The target is a short-chain dehydrogenase/reductase (SDR) from Rhodobacterales.

Target sequence: MDGVIFLAGVYWPQSAQEWVAEEVTAMCDVNFTGVARVLGHVVPQMVARDSGHVVLTGSLSGYRGLPGSVGYSASKAGVMHLAECLHADLVGTGVDVQLVSPGFVRTRLTEKNDFAMPMLMEPEDAARAIFEHINGHGFAKSFPRSFAGLFRLANLLPDALYYRLFG

Starting minibinder sequence: MEVWWDPKKDTLAFRGDEESMSMLKEEKKGDKIEEFREGDAVILVIPLKKSEEMEEVLADILKLQ

The predicted pose of the binder on its target:
């Protein structure tokens, strides 16, 4: 087994004011702990044979806290940081680690949303971005590019300004 | 759902819960699908016919998420 991509996840948009404990816990358990659990069986084998390819799926929402996203954004921030740690440990080895961080994609889960989804991507476009990244050499890719740029720039702001604009 | 690939074989392996894998089976009806069970997880092995098919399979998985 040479490569694995972790695409599965659960998503319930919610604010701290409307906290549903079981859903928040499930997002953390499935999106982050579940990935770590599978990696616990996969990574030692790849390291031992000095060969493998791991692709983790973050989210633009994982770069910095956002309203309406308790649990989900935290779970994805965990995945993104895990990918960074794996990359840091394994760069220069035969084990390749990559991270993809999408914005909104039209899926069964997001079709339930009753709010606007800026820069919504069709699944075909997101799949192409992922496929191109897997076949390339870079560690991390966030998309769509312009929307991802906004999140990355926003992450540089001082706290007071950030939460005034995004809070 | 995890997606596994082996460059020595033109196949993908999918691992997930019953509901997700049932949806994937319906999406890929007409393909030769091998199904296995591992505890509560279902594993589907689906042929990857061409390099272009991997991109399409990823799109199908994203729609089911």
């Amino acid at each position: 087994m040479d490569g694995v991509i972790f695409l599965a996840g659960v998503y319930w948009p919610q604010s701290a004011q409307e906290w549903v404990a079981e859903e928040v816990t499930a997002m953390c358990d499935v999106n982050f702990t579940g990935v770590a659990r599978v990696l616990g069986h996969v990574v030692p084998q790849m390291v031992a044979r000095d060969s493998g390819h791991v692709v983790l799926t973050g989210s633009l929402s994982g770069y910095r806290g956002l309203p309406g996203s308790v649990g989900y954004s935290a779970s994805k921030a965990g995945v993104m940081h895990l990918a960074e740690c794996l990359h840091a440990d394994l760069v220069g080895t035969g084990v390749d680690v990559q991270l993809v961080s999408p914005g909104f994609v039209r899926t069964r889960l997001t079709e339930k949303n009753d709010f606007a989804m800026p820069m919504l991507m069709e699944p075909e476009d997101a799949a192409r971005a992922i496929f191109e990244h897997i076949n390339g050499h870079g560690f991390a890719k966030s998309f769509p590019r312009s929307f991802a740029g906004l999140f990355r720039l926003a992450n540089l702001l001082p706290d007071a300004l950030y939460y005034r604009l995004f809070g | 759902m995890e997606v596994w690939w082996d460059p020595k074989k033109d196949t993908l392996a999918f691992r997930g819960d019953e509901e997700s894998m049932s949806m994937l089976k319906e999406e890929k009806k007409g393909d030769k699908i091998e199904e296995f069970r591992e505890g509560d997880a279902v594993i589907l092995v689906i042929p990857l016919k061409k390099s272009e098919e991997m991109e399409e399979v990823l799109a199908d998985i994203l729609k089911l998420q």

All structures and outcomes described here, whether gains, losses or ties, were computed rather than measured.

The first candidate combined E2L in the binder's first strand with L58V in its second helix, and ranked worse than the starting design, which remained the baseline. E2 had rested against target F6 and V38, and L58 against target L7, A127 and F131. The shorter valine may have underfilled that hydrophobic patch, but no reliable pose emerged to test the idea.

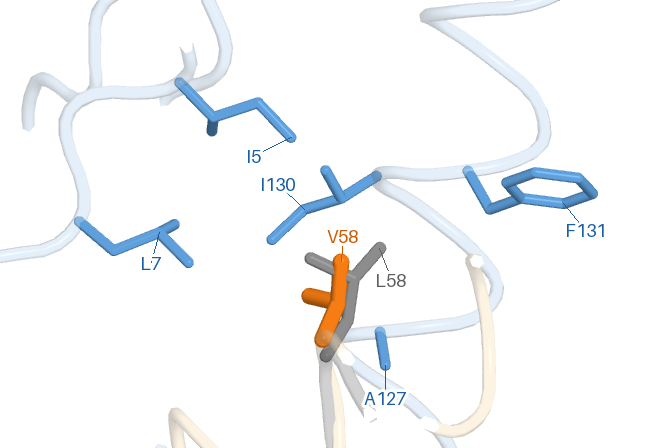
Binder substitution L58V is shown near target L7, A127 and F131, with the old side chain gray, the new one orange and target residues blue. These views use one predicted model apiece and draw its polar contacts as dashes; some don't hold up in repeat predictions, and the text doesn't count them.

W5L, in the first strand, also ranked worse. The tryptophan had made a backbone hydrogen bond with target G3 while lying across G3, V4, I5 and H53. The variant could not be placed with confidence. Leucine is hydrophobic too, so the breadth of the ring probably mattered.

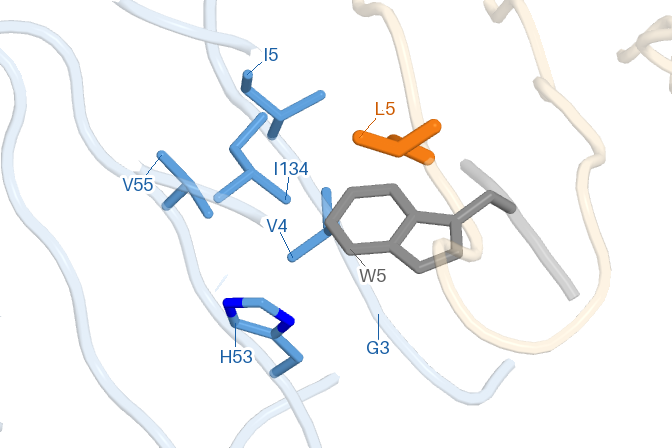
W5L is shown with target G3, V4, I5 and H53.

Pairing W5S with Q65V, at the binder's C terminus, gave a worse ranking and an uncertain pose. Serine removed the large ring, and valine replaced a glutamine that had hydrogen-bonded to the backbone of target L7 and G9. Either loss could have been responsible.

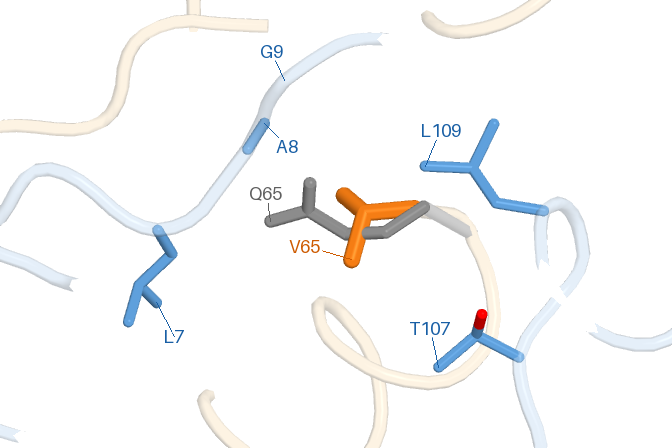
Q65V is shown with target L7, A8, G9, T107 and L109.

A candidate carrying A59I, L62R and K63F in the second helix ranked worse. In the baseline, A59 touched target E124, L62 sat against target A126 and A127, and K63 formed a salt bridge with target E124. No dependable complex was predicted, though putting charge on a nonpolar patch and removing an ion pair were both plausible costs.

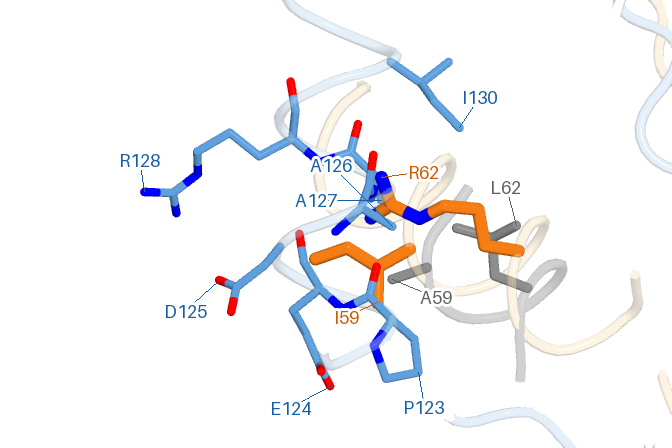
L62R and A59I are laid onto the earlier design's pose beside target E124, A126 and A127.

With M1R and L62N, the design ranked far worse. Binder M1 had begun the first strand by pairing with the backbone of target L7 and A8. The variant's placement was unresolved. A polar residue at binder position 62 may again have suited the target's alanines poorly, but its effect could not be separated from that of M1R.

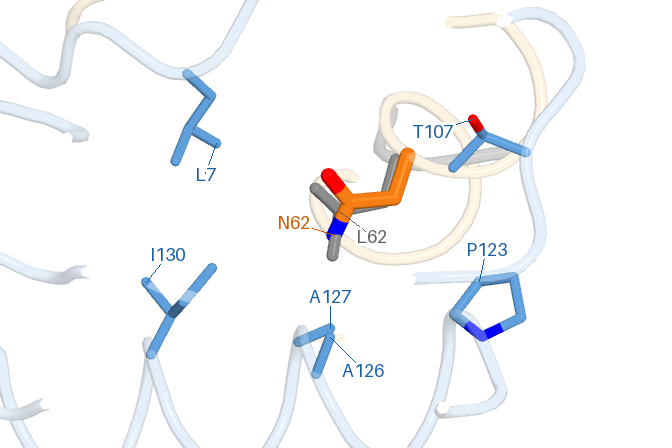
L62N is shown with target P123, A126, A127 and I130.

P7K, in the loop after the first strand, and K28R, in the first helix, together ranked better. Binder K7 kept proline's contact with target D2 and added a backbone hydrogen bond to it, while position 28 had no consistent target contact before or after. Lysine has the backbone NH that proline lacks, a possible source of the gain. Both substitutions entered the baseline.

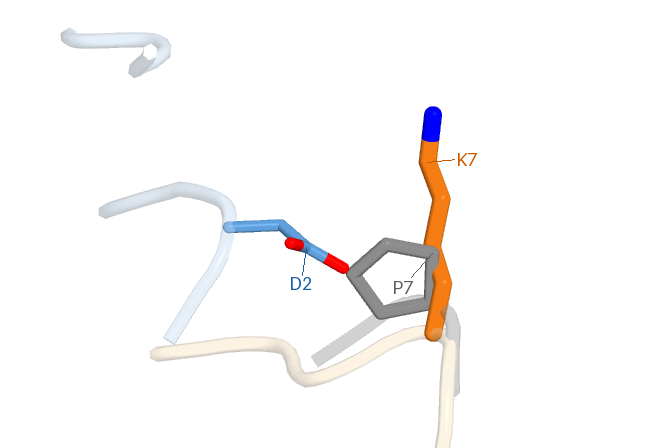
P7K is shown beside target D2.

Q65E left the ranking about the same and was not kept. The terminal glutamine touched target A8 in the new baseline, whereas glutamate made a backbone hydrogen bond with target L109. One contact may have compensated for the other.

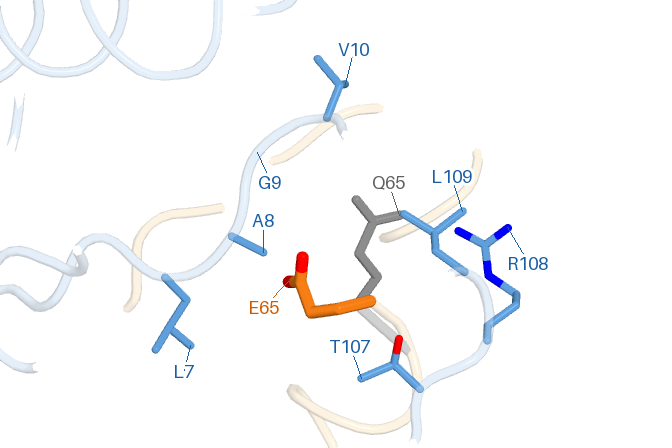
Q65E is shown with target A8, R108 and L109.

The combination of W5S and K7Q ranked worse. Glutamine preserved lysine's contacts with target D2, and serine kept the backbone pairing with target D2 and G3, even adding a hydrogen bond to G3. What disappeared was tryptophan's packing against target G3, V4, I5, H53 and I134, suggesting that hydrogen bonds could not replace the surface it buried.

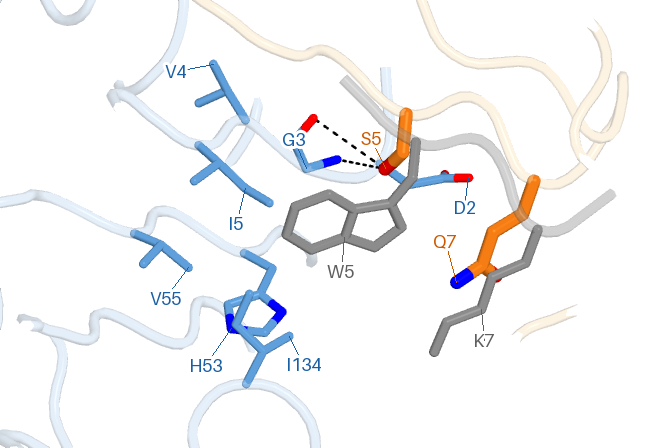
W5S and K7Q are shown with target D2, G3, I5, H53 and I134.

Adding E27L in the first helix, with S51P and L64V in the second, produced a candidate that ranked better. Position 27 still had no lasting target contact, P51 only grazed target F131, and V64 retained leucine's backbone hydrogen bond to target R108. These contacts did not explain the gain. All three substitutions were carried forward.

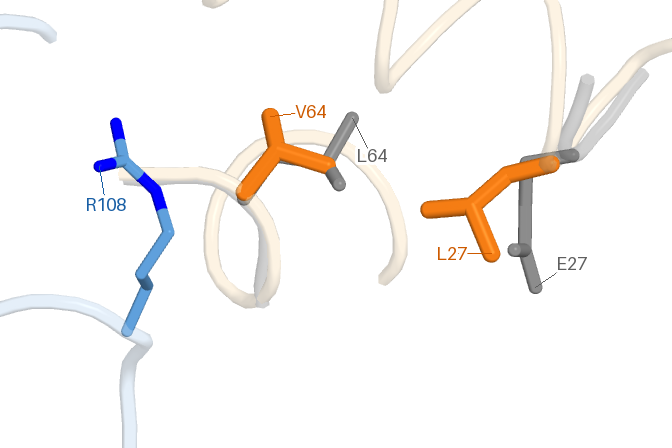
L64V and E27L are shown with target R108.

E55D, in the second helix, ranked worse. Like glutamate, aspartate lay against target R128 and F131 and formed a salt bridge with R128. Elsewhere, binder L58 lost contact with target F131, while binder V3 gained one with target L7. Reaching the arginine with a shorter side chain may have shifted the helix.

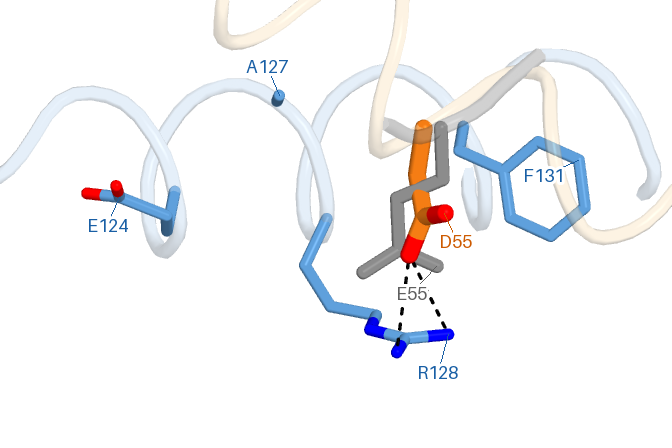
E55D is shown with target R128 and F131.

Together, A59M, V64E and Q65Y ranked far worse. M59 added contact with target P123 and E64 kept the backbone bond to target R108. Tyrosine, however, merely brushed the target where glutamine had hydrogen-bonded with L7, A8, R108 and L109. Among other changes, binder E19 lost its salt bridge with target R108. A loosened C terminus was a likely contributor.

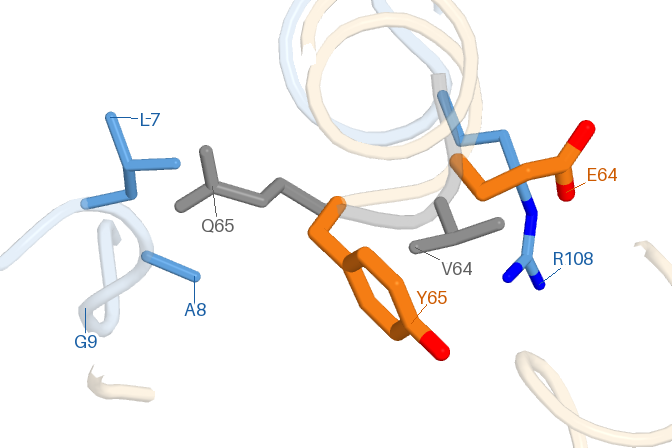
Q65Y and V64E are shown with target L7, A8, G9 and R108.

The E55W candidate ranked worse. Tryptophan spread over target E124, A127, R128 and F131 but could not form glutamate's salt bridge with R128. Binder V3, L58 and L62 each lost a packing contact, although binder D17 and E19 gained contacts with target R108. Taken with E55D, this suggested that the position needed both the charge and the length of glutamate.

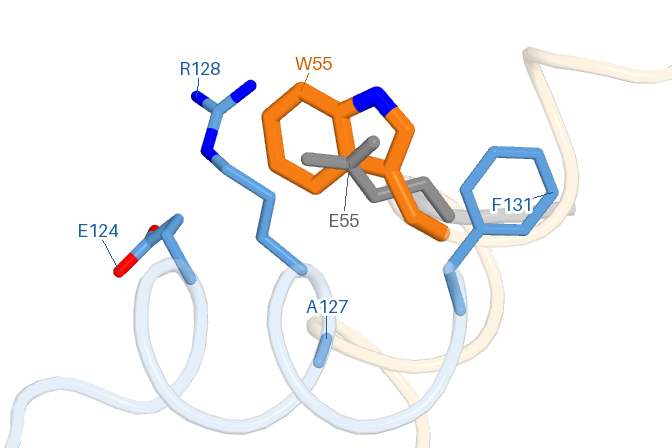
E55W is shown with target E124, A127, R128 and F131.

M1H with K7I ranked about level with the baseline, which stayed unchanged. Histidine kept the backbone pairing with target L7 but lost the contacts with A8, and isoleucine reproduced lysine's contacts with target D2. Both positions appeared to work largely through their backbones.

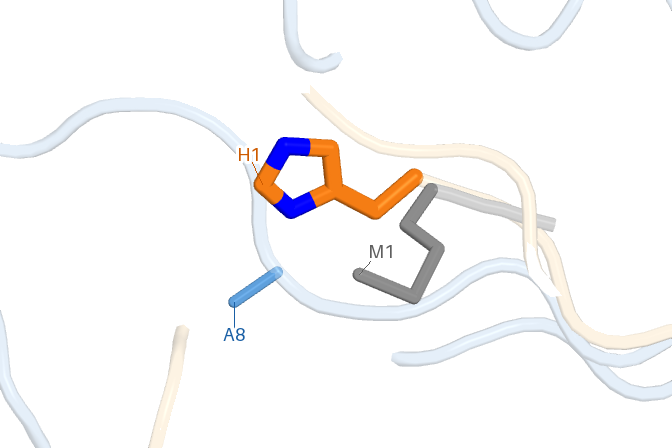
M1H is shown beside target A8.

A candidate with V3D, M54I and I61R ranked far worse. V3, in the first strand, had paired with and packed against target I5, while M54 and I61, in the second helix, had touched target F131 and L7 respectively. Introducing charges at hydrophobic contacts was probably costly, but without a trustworthy pose this remained an inference.

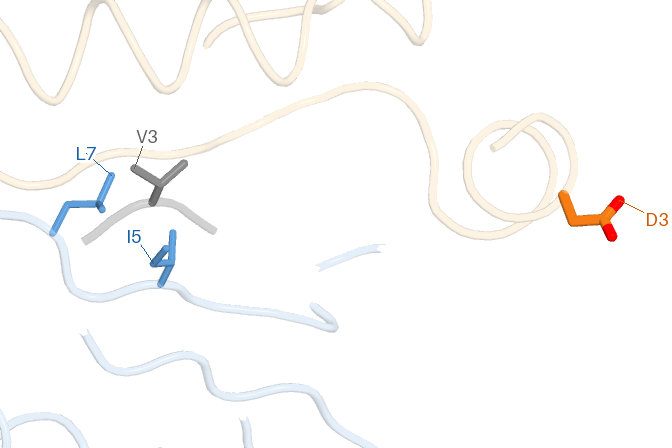
V3D is laid onto the earlier design's pose beside target I5 and L7.

E55N, L58A and Q65H together also ranked far worse, and the binder's position became uncertain. Asparagine removed the charge facing target R128, alanine cut back the side chain that had met target A127 and F131, and histidine replaced the hydrogen-bonding terminal glutamine. Any of these could have contributed.

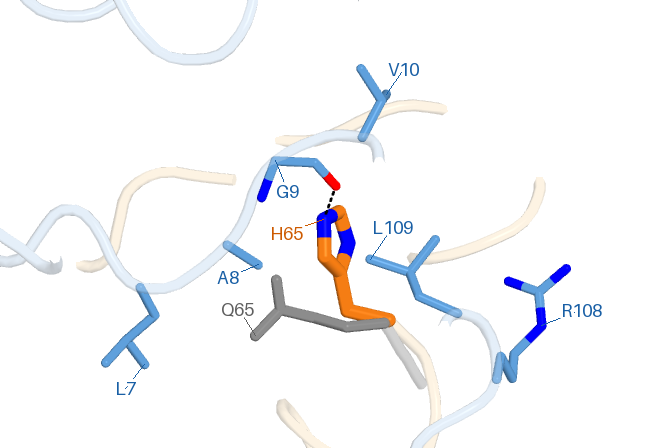
Q65H is shown with target L7, A8, R108 and L109.

When S20Y in the first helix was combined with K63M, the design ranked worse. Serine's marginal contact with target R108 vanished. Methionine kept the backbone bond with target R108 and the contact with P123, but lost the salt bridge with E124. That ion pair may have mattered, although binder V3, L58 and L62 also lost contacts.

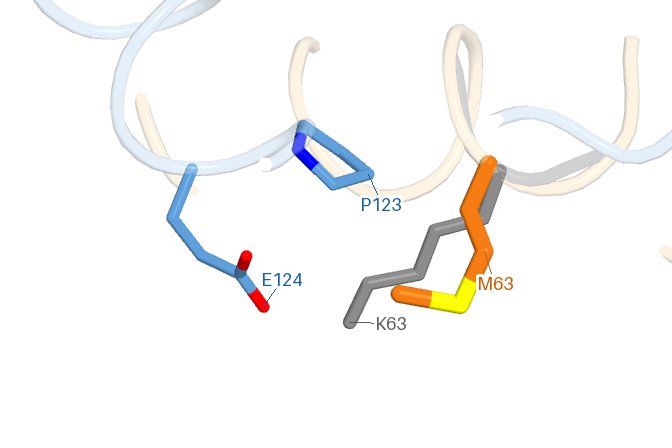
K63M is shown with target P123 and E124.

On its own, M54Y ranked far worse. Tyrosine still met target F131, as methionine had, but binder W5 lost its contact with target I134. The rigid, bulky ring may have disturbed neighbouring packing, though so small a change in contacts did not fully explain the size of the drop.

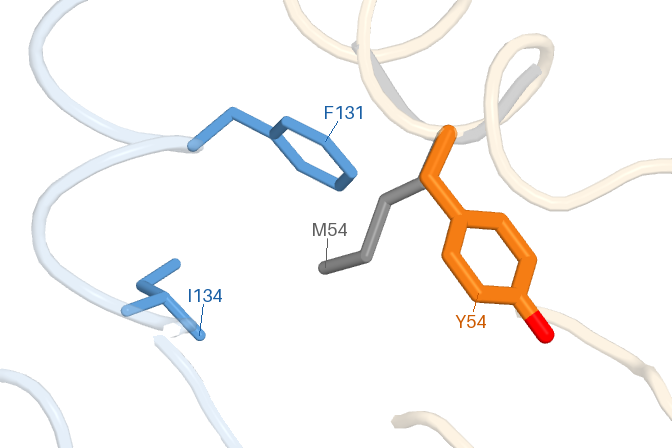
M54Y is shown with target F131 and I134.

M23K, in the first helix, made little difference to the ranking and was not retained. Lysine lay against target R108 as methionine had, despite bringing two positive charges close together. Its long hydrocarbon stem presumably supplied similar packing.

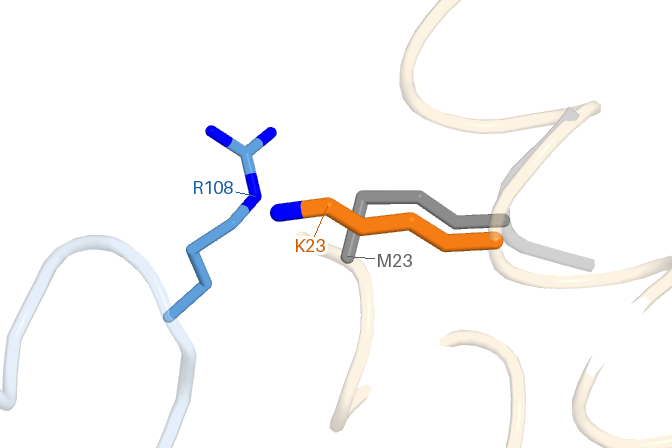
M23K is shown beside target R108.

F14I, in the second strand, ranked far better and joined the baseline. Neither side chain made sustained contact with the target, and binder M1 and L58 lost their contacts with target A8 and F131 respectively. The interface therefore offered no explanation; isoleucine may have fitted the binder's own fold better.

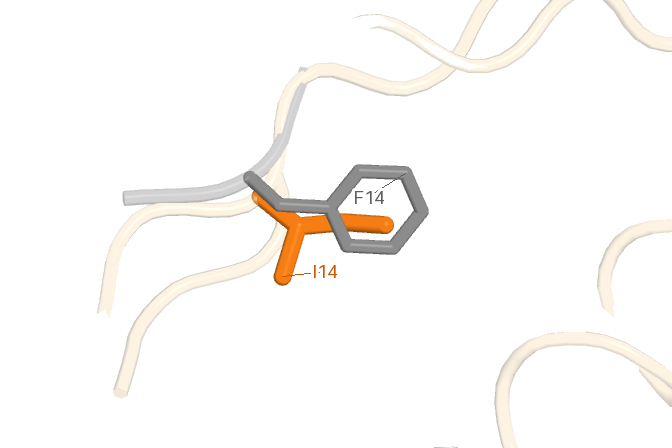
F14I is shown with no target residue close enough to be drawn.

The best design overall carried P7K, F14I, E27L, K28R, S51P and L64V. It ranked far better than the start, and its interface was predicted with confidence.

Final sequence: MEVWWDKKKDTLAIRGDEESMSMLKELRKGDKIEEFREGDAVILVIPLKKPEEMEEVLADILKVQ

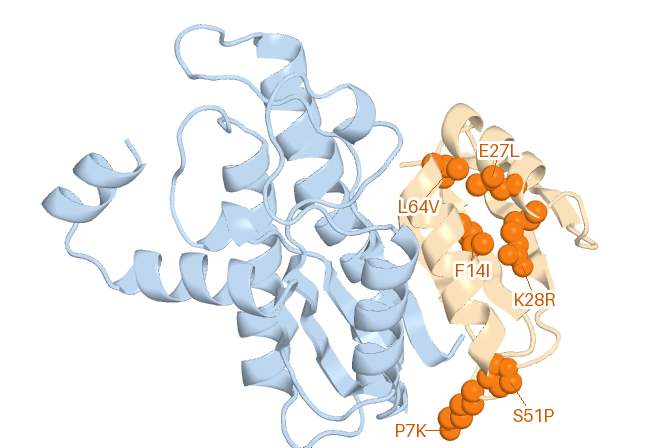
The whole final complex is shown with the target pale blue, the binder pale orange and side chains that differ from the start as orange spheres.

Against this target, the predictions favored a binder whose first strand pairs with the backbone of target D2, G3, I5 and L7. That strand carried a small hydrophobic residue at position 3, a tryptophan at 4 against target V38 and V42, and another at 5, where every candidate with a smaller residue ranked worse. At binder position 7, each replacement for proline supplied a backbone hydrogen bond to target D2.

Along the binder's second helix, the predictions favored flexible methionine at 54, nonpolar side chains at 61 and 62, glutamate at 55 for target R128, and lysine at 63 for target E124. Glutamine or glutamate at 65 preserved hydrogen bonding at the terminus, and away from the interface isoleucine was preferred to phenylalanine at 14. The clearest things to avoid were shrinking binder W5, placing tyrosine at 54, and shortening or replacing the glutamate at 55. Combined substitutions also argued, less directly, against charge at binder positions 3 and 61, polar residues at 62, smaller residues at 58 and loss of the charge at 63.